A minibinder for a molybdopterin-guanine dinucleotide biosynthesis protein

The binder covers two exposed strands of the target, a molybdopterin-guanine dinucleotide biosynthesis protein from Actinomycetota, along with neighboring loops and helices. The starting design has 64 residues. Its first and second strands each pair with a target strand through backbone hydrogen bonds, and its helix rests against the surface nearby. All structures and binding outcomes here are computed, and none is measured.

Target sequence: MHASGRIPIVSIVGKSDAGKTTLLEGVVSELAARGYVVATCKHHAHEVDIDVPGKDSWRHARAGARVVMVALPAQLVTIRRLERELTLDEIADEAAREGCDVLVTEGFKRTAKARIEVVRRARSRELISEPDELVALVTDDDGIEAPGVPRFALDDHRGVADFVERTFLGGARDGD

Starting binder: SDDYADKERIQIEVRSRESLEAARELAFSVAREYFGGARVSIQMQAILRDGAMVTLTLTRPRRR

Each variant is made from the best design so far, called the parent, and compared with it. Mutations are always in the binder, and target residues are labeled as such.

Variant 1. The predicted effect of S16->D with R32->E is a large reduction in binding. In the parent, S16 ends the first strand, just brushing target A74 and Q75, while R32 in the helix rests on target I50. The variant cannot be placed reliably on the target. Either new negative charge could be responsible, and the parent stays.

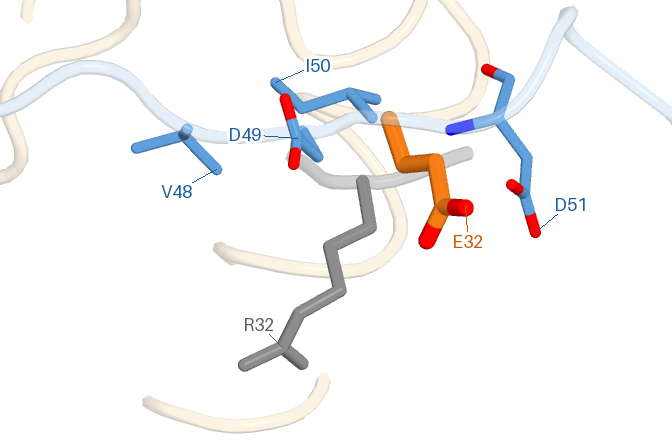
R32->E, laid onto the parent's pose near target V48, D49, I50 and D51, with the old side chain gray, the new one orange and target residues blue. Throughout, dashed lines are the polar contacts of just the one model drawn; only those that persist from model to model count as bonds in the text.

Variant 2. With R32->K and R49->H, the binder is predicted to bind about as strongly as the parent. Lysine keeps the positive charge and the contact with target I50. In the loop after the second strand, H49 still touches target V37 but loses arginine's hydrogen bond to the backbone of target E98. A new backbone bond between L48 and target V38 may compensate. Neither mutation is kept.

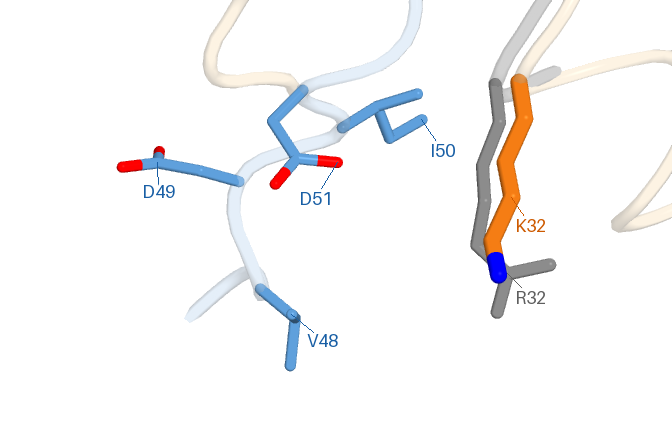
R32->K beside target V48, D49, I50 and D51.

Variant 3. Swapped into the parent, I47->W and R49->M leave modeled binding about the same. On the second strand, tryptophan keeps isoleucine's contacts with target A39, E98 and C100 and also reaches target E94 and A95. M49 stays against target V37 but loses the hydrogen bond to the target E98 backbone. The site seems to have room for a large ring, but the pair brings no net gain and is dropped.

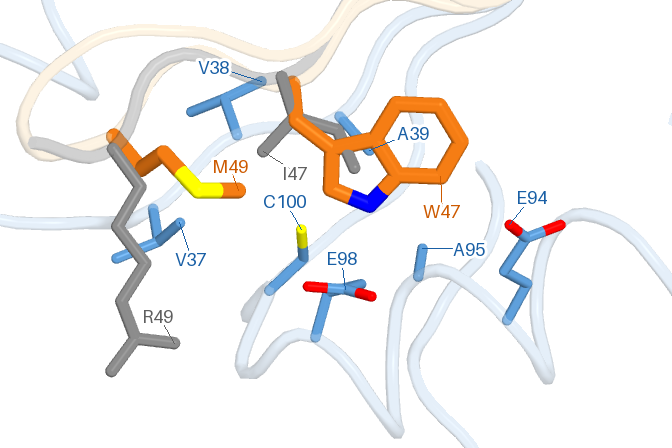
I47->W and R49->M among target V37, A39, E94, A95, E98 and C100.

Variant 4. The computed effect of Y4->D with E33->M is an improvement in binding. Y4, in the opening loop, has no steady target contact, whereas D4 grazes target E83 and R84. In the helix, E33 touches and hydrogen-bonds to target W58, while M33 lies against target K55 instead. V30 also leaves target W58, Y34 leaves target R62, and I12 meets target I79. The helix may be settling differently, though neither mutation can be credited alone. This variant becomes the parent.

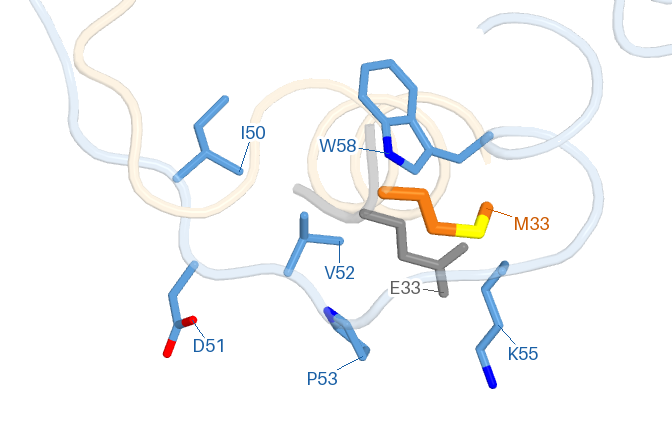
E33->M near target I50, V52, K55 and W58.

Variant 5. A binder carrying R9->Q and L26->R is expected to bind far more weakly than the parent. R9, on the first strand, pairs its backbone with target L82 and lies against target L82 and R84. L26, in the helix, covers target Q75 and V77. No dependable complex emerges for the variant. Burying a charge against valine is a plausible cause, but the glutamine may contribute. Both are discarded.

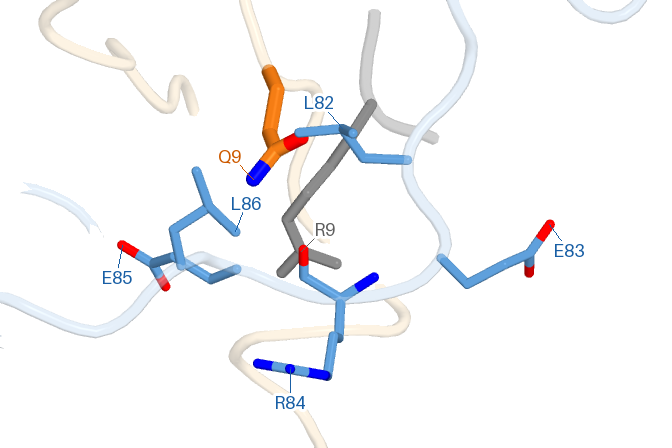
R9->Q, laid onto the parent's pose beside target L82, E83, R84 and E85.

Variant 6. Introducing S16->P sharply impairs predicted binding, and the binder's placement becomes uncertain. Serine touches target A74 and Q75 only lightly, but it sits between R15 and R17, whose backbones bond to target L76 and A74. Proline restricts the backbone and could disturb that pairing. Since the aspartate variant also fares badly, the site may more generally need serine's compact, neutral shape. S16 stays.

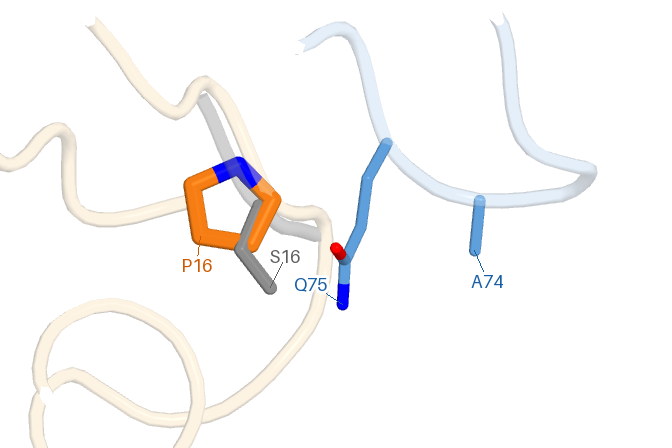
S16->P next to target A74 and Q75.

Variant 7. The modeled effect of A22->Q on binding is neutral. Alanine, in the helix, skims target Q75, and the longer glutamine finds no steady partner. Elsewhere, E18 and Q43 gain hydrogen bonds to target Q75 and E85, respectively, while I10 leaves target R81. Position 22 appears peripheral, and the parent is retained.

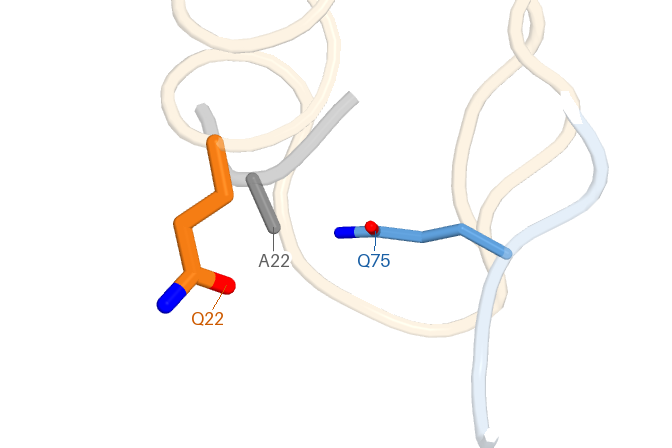
A22->Q near target Q75.

Variant 8. With R9->Y and A38->G, the binder is computed to bind about as strongly as the parent. Tyrosine preserves the backbone bond to target L82 and extends the side-chain contacts from target L82 and R84 to E83 and E85. On the second strand, G38 loses alanine's backbone bond to target I50 and only brushes target E47 and V48. A gain and a loss may cancel, or both may be minor. Neither mutation is carried forward.

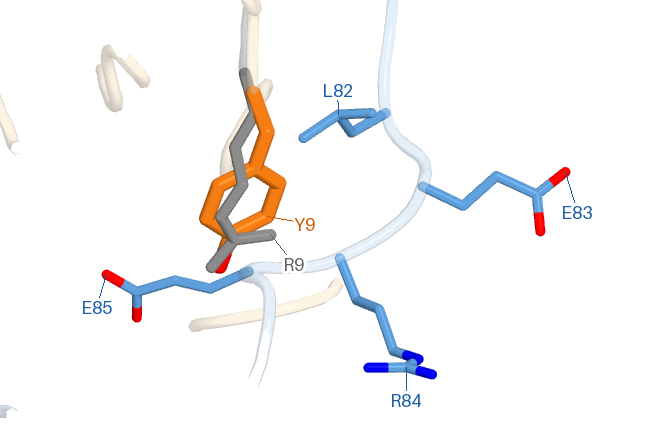
R9->Y beside target L82, E83, R84 and E85.

Variant 9. Swapped into the parent, E13->D impairs predicted binding. Both residues hold the first strand to target T78 through the backbone, and the contacts do not explain the decline. Aspartate keeps the charge but is one carbon shorter and generally less suited to strands, which could make the pairing less favorable. E13 stays.

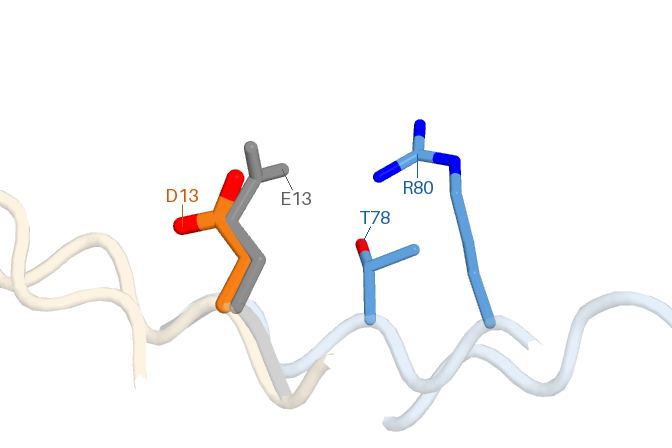
E13->D near target T78 and R80.

Variant 10. The expected effect of R15->H with F35->I is a large reduction in binding. R15 pairs its backbone with target L76 and forms a salt bridge with target E98, while F35, just past the helix, lightly touches target I50. The variant has no well-defined position on the target. Histidine is shorter and mostly uncharged, so it probably cannot sustain the bridge, though losing the F35 ring may also matter. The parent stands.

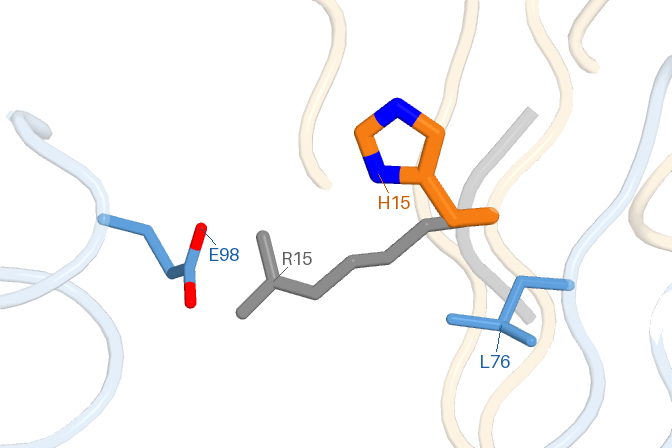
R15->H near target L76 and E98.

Variant 11. The I12->V binder is predicted to bind about as strongly as the parent. On the first strand, isoleucine sits against target I79, whereas the smaller valine only grazes target V77, T78 and I79. Both are branched, nonpolar residues that suit strands, which may explain the tolerance. The mutation is not kept.

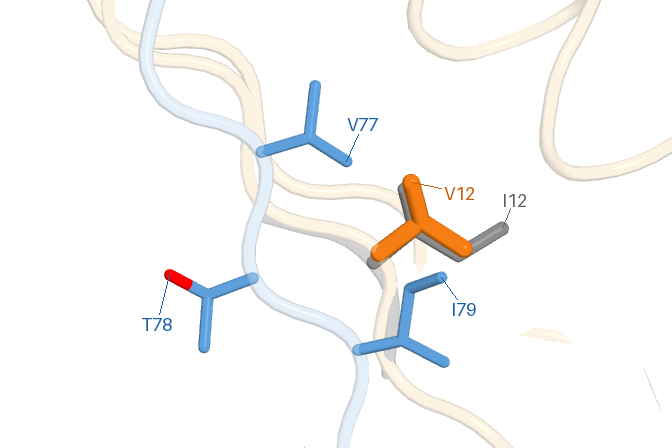
I12->V beside target V77, T78 and I79.

Variant 12. Introducing R32->N leaves computed binding essentially unchanged. In the current parent, arginine stretches across target I50, D51 and V52, while asparagine makes only faint contact with the first two. Together with the lysine variant, this suggests that the position needs neither arginine's reach nor its positive charge. The parent is retained.

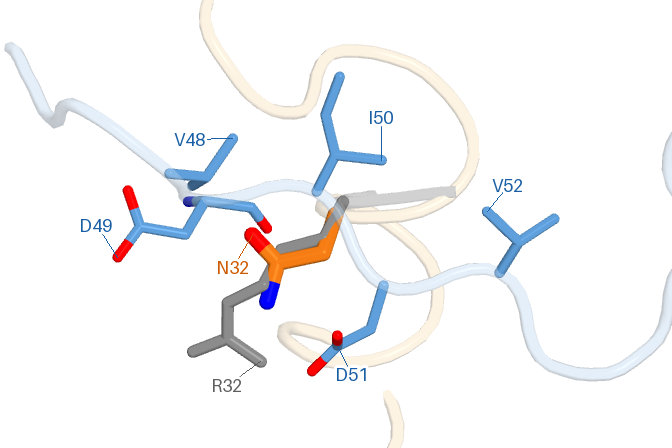
R32->N near target I50, D51 and V52.

Variant 13. The modeled effect of R15->H with R17->F is a large reduction in binding. In the parent, R15 bridges to target E98, and R17, in the following loop, hydrogen-bonds to the backbone of target P73 and pairs with target A74. Phenylalanine has no side-chain hydrogen-bond donor, and the variant yields no trustworthy complex. R15->H is shared with variant 10, which casts suspicion on it, although it is never tested alone. Both arginines stay.

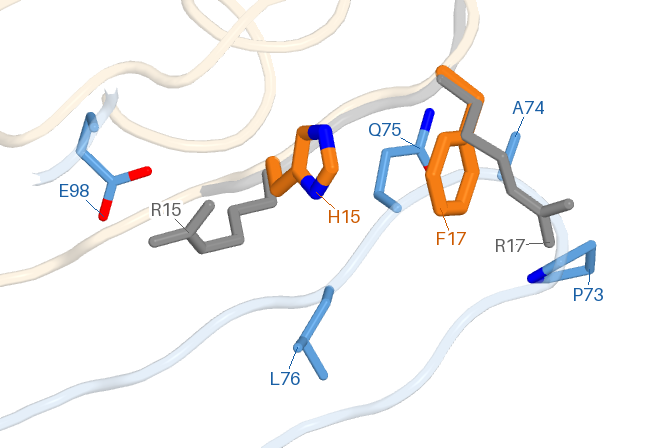
R15->H and R17->F near target P73, A74, L76 and E98.

Variant 14. With E13->Q, the binder is expected to bind about as strongly as the parent. The backbone bond to target T78 persists. Glutamine keeps glutamate's length without its charge, the reverse of aspartate, so length or strand preference seems to matter more here than charge. The parent stays.

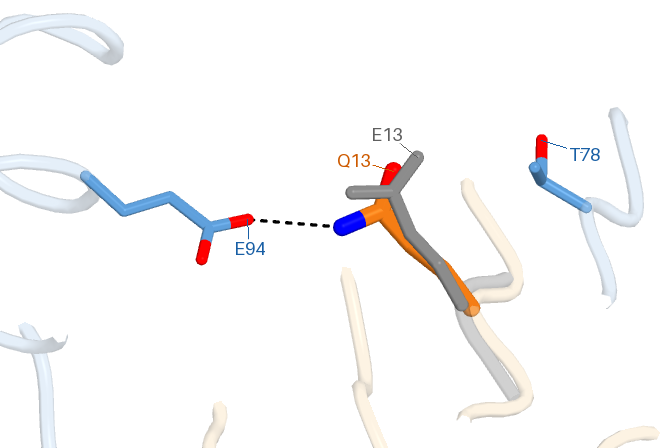
E13->Q near target T78 and E94.

Variant 15. Swapped into the parent, I10->E and V40->K severely impair predicted binding. I10, on the first strand, lies against target R81. V40, on the second, pairs its backbone with target V48 and touches target I50. The variant cannot be positioned with any certainty. Each mutation puts a charge in place of a nonpolar strand residue, which could harm the interface or the binder's own fold. Their effects cannot be separated, and both are dropped.

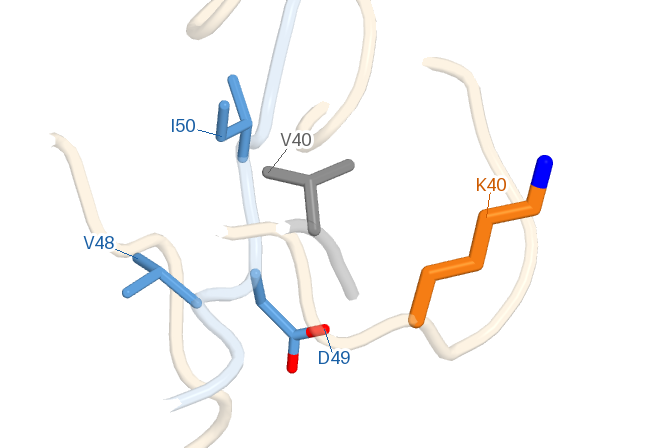
V40->K, laid onto the parent's pose beside target V48, D49 and I50.

Variant 16. The computed effect of S16->L is a large reduction in binding. Where serine lightly meets target A74 and Q75, leucine gives no reliable bound arrangement. Proline and leucine each do badly alone, as does aspartate in a pair. The sparse contacts do not explain this, but tight space or a need for serine's hydroxyl would fit all three. S16 stays.

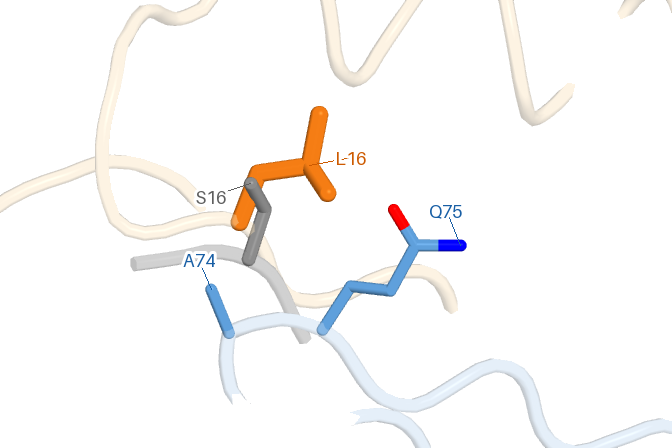
S16->L next to target A74 and Q75.

Variant 17. The R9->L binder is predicted to bind far more strongly than the parent. Leucine keeps the backbone bond to target L82 and the contacts with target L82 and R84, and adds target E85. Elsewhere, E13 forms a salt bridge with target R80 while nearing the like charge of target E98, and F35 replaces I12 and V30 against target I79. A nonpolar side chain probably suits target L82 and avoids repulsion from target R84. Tyrosine and glutamine also remove the charge, but their companion mutations obscure the comparison. This variant becomes the parent.

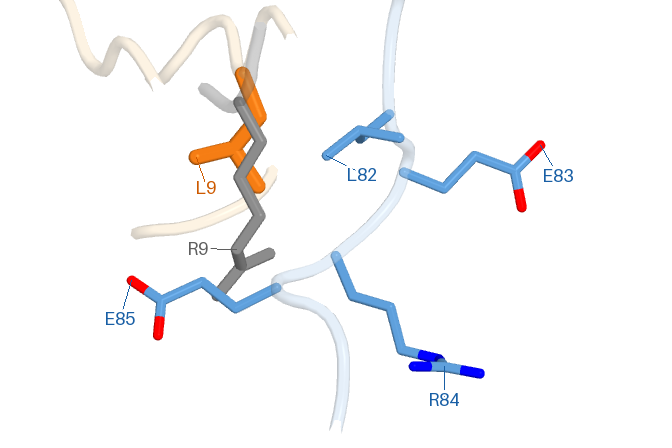
R9->L beside target L82, E83, R84 and E85.

Variant 18. Swapped into the parent, Q11->Y boosts modeled binding. On the first strand, glutamine hydrogen-bonds to target R80 and E94 and touches target L82. Tyrosine gives up those side-chain bonds, keeps the backbone pairing with target R80, and lies across target R80, L82 and L86. V30 regains target I79, while E13 loses its salt bridge. Covering the two leucines with a ring seems to outweigh the lost polar contacts, and the mutation is kept.

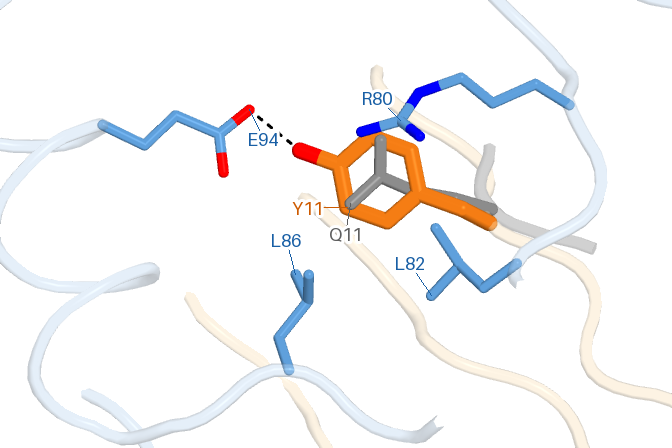
Q11->Y among target R80, L82, L86 and E94.

The best design overall is variant 18, which carries Y4->D, R9->L, Q11->Y and E33->M. It is predicted to bind far more strongly than the starting design, with a confidently modeled interface.

Final binder: SDDDADKELIYIEVRSRESLEAARELAFSVARMYFGGARVSIQMQAILRDGAMVTLTLTRPRRR

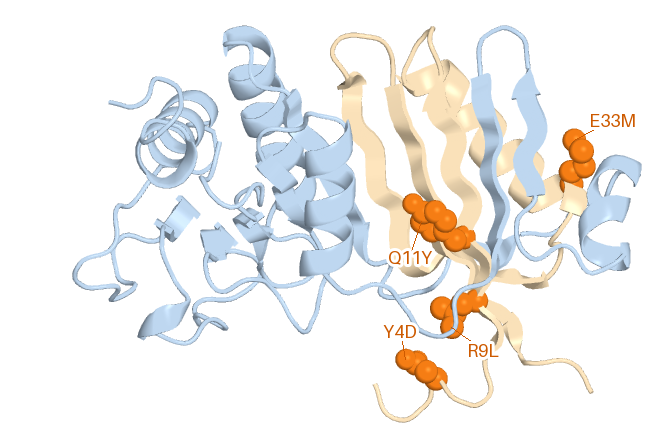
The whole final complex, with the target pale blue, the binder pale orange and the side chains that differ from the start as orange spheres.

The predictions favor a binder that pairs with both target strands. Positions 9, 11, 13, 15 and 17 bond through their backbones to target L82, R80, T78, L76 and A74. On the other side, S41, Q43 and Q45 bond to target H44, K42 and T40, a register shifted by one residue from the start.

The clearest modeled gains come from covering target L82 and its neighbors with leucine at 9 and tyrosine at 11. Methionine at 33 and aspartate at 4 are favored as a pair. The predictions also support serine at 16, glutamate or glutamine at 13, and, less directly, arginine at 15 facing target E98. Positions 12, 22, 32, 47 and 49 tolerate the conservative or peripheral changes in the neutral variants, including a larger ring at 47.

The predictions argue against proline or leucine at 16 and aspartate at 13. On evidence from paired mutations only, they also discourage histidine at 15, aspartate at 16, and charges in place of the nonpolar I10, L26 and V40.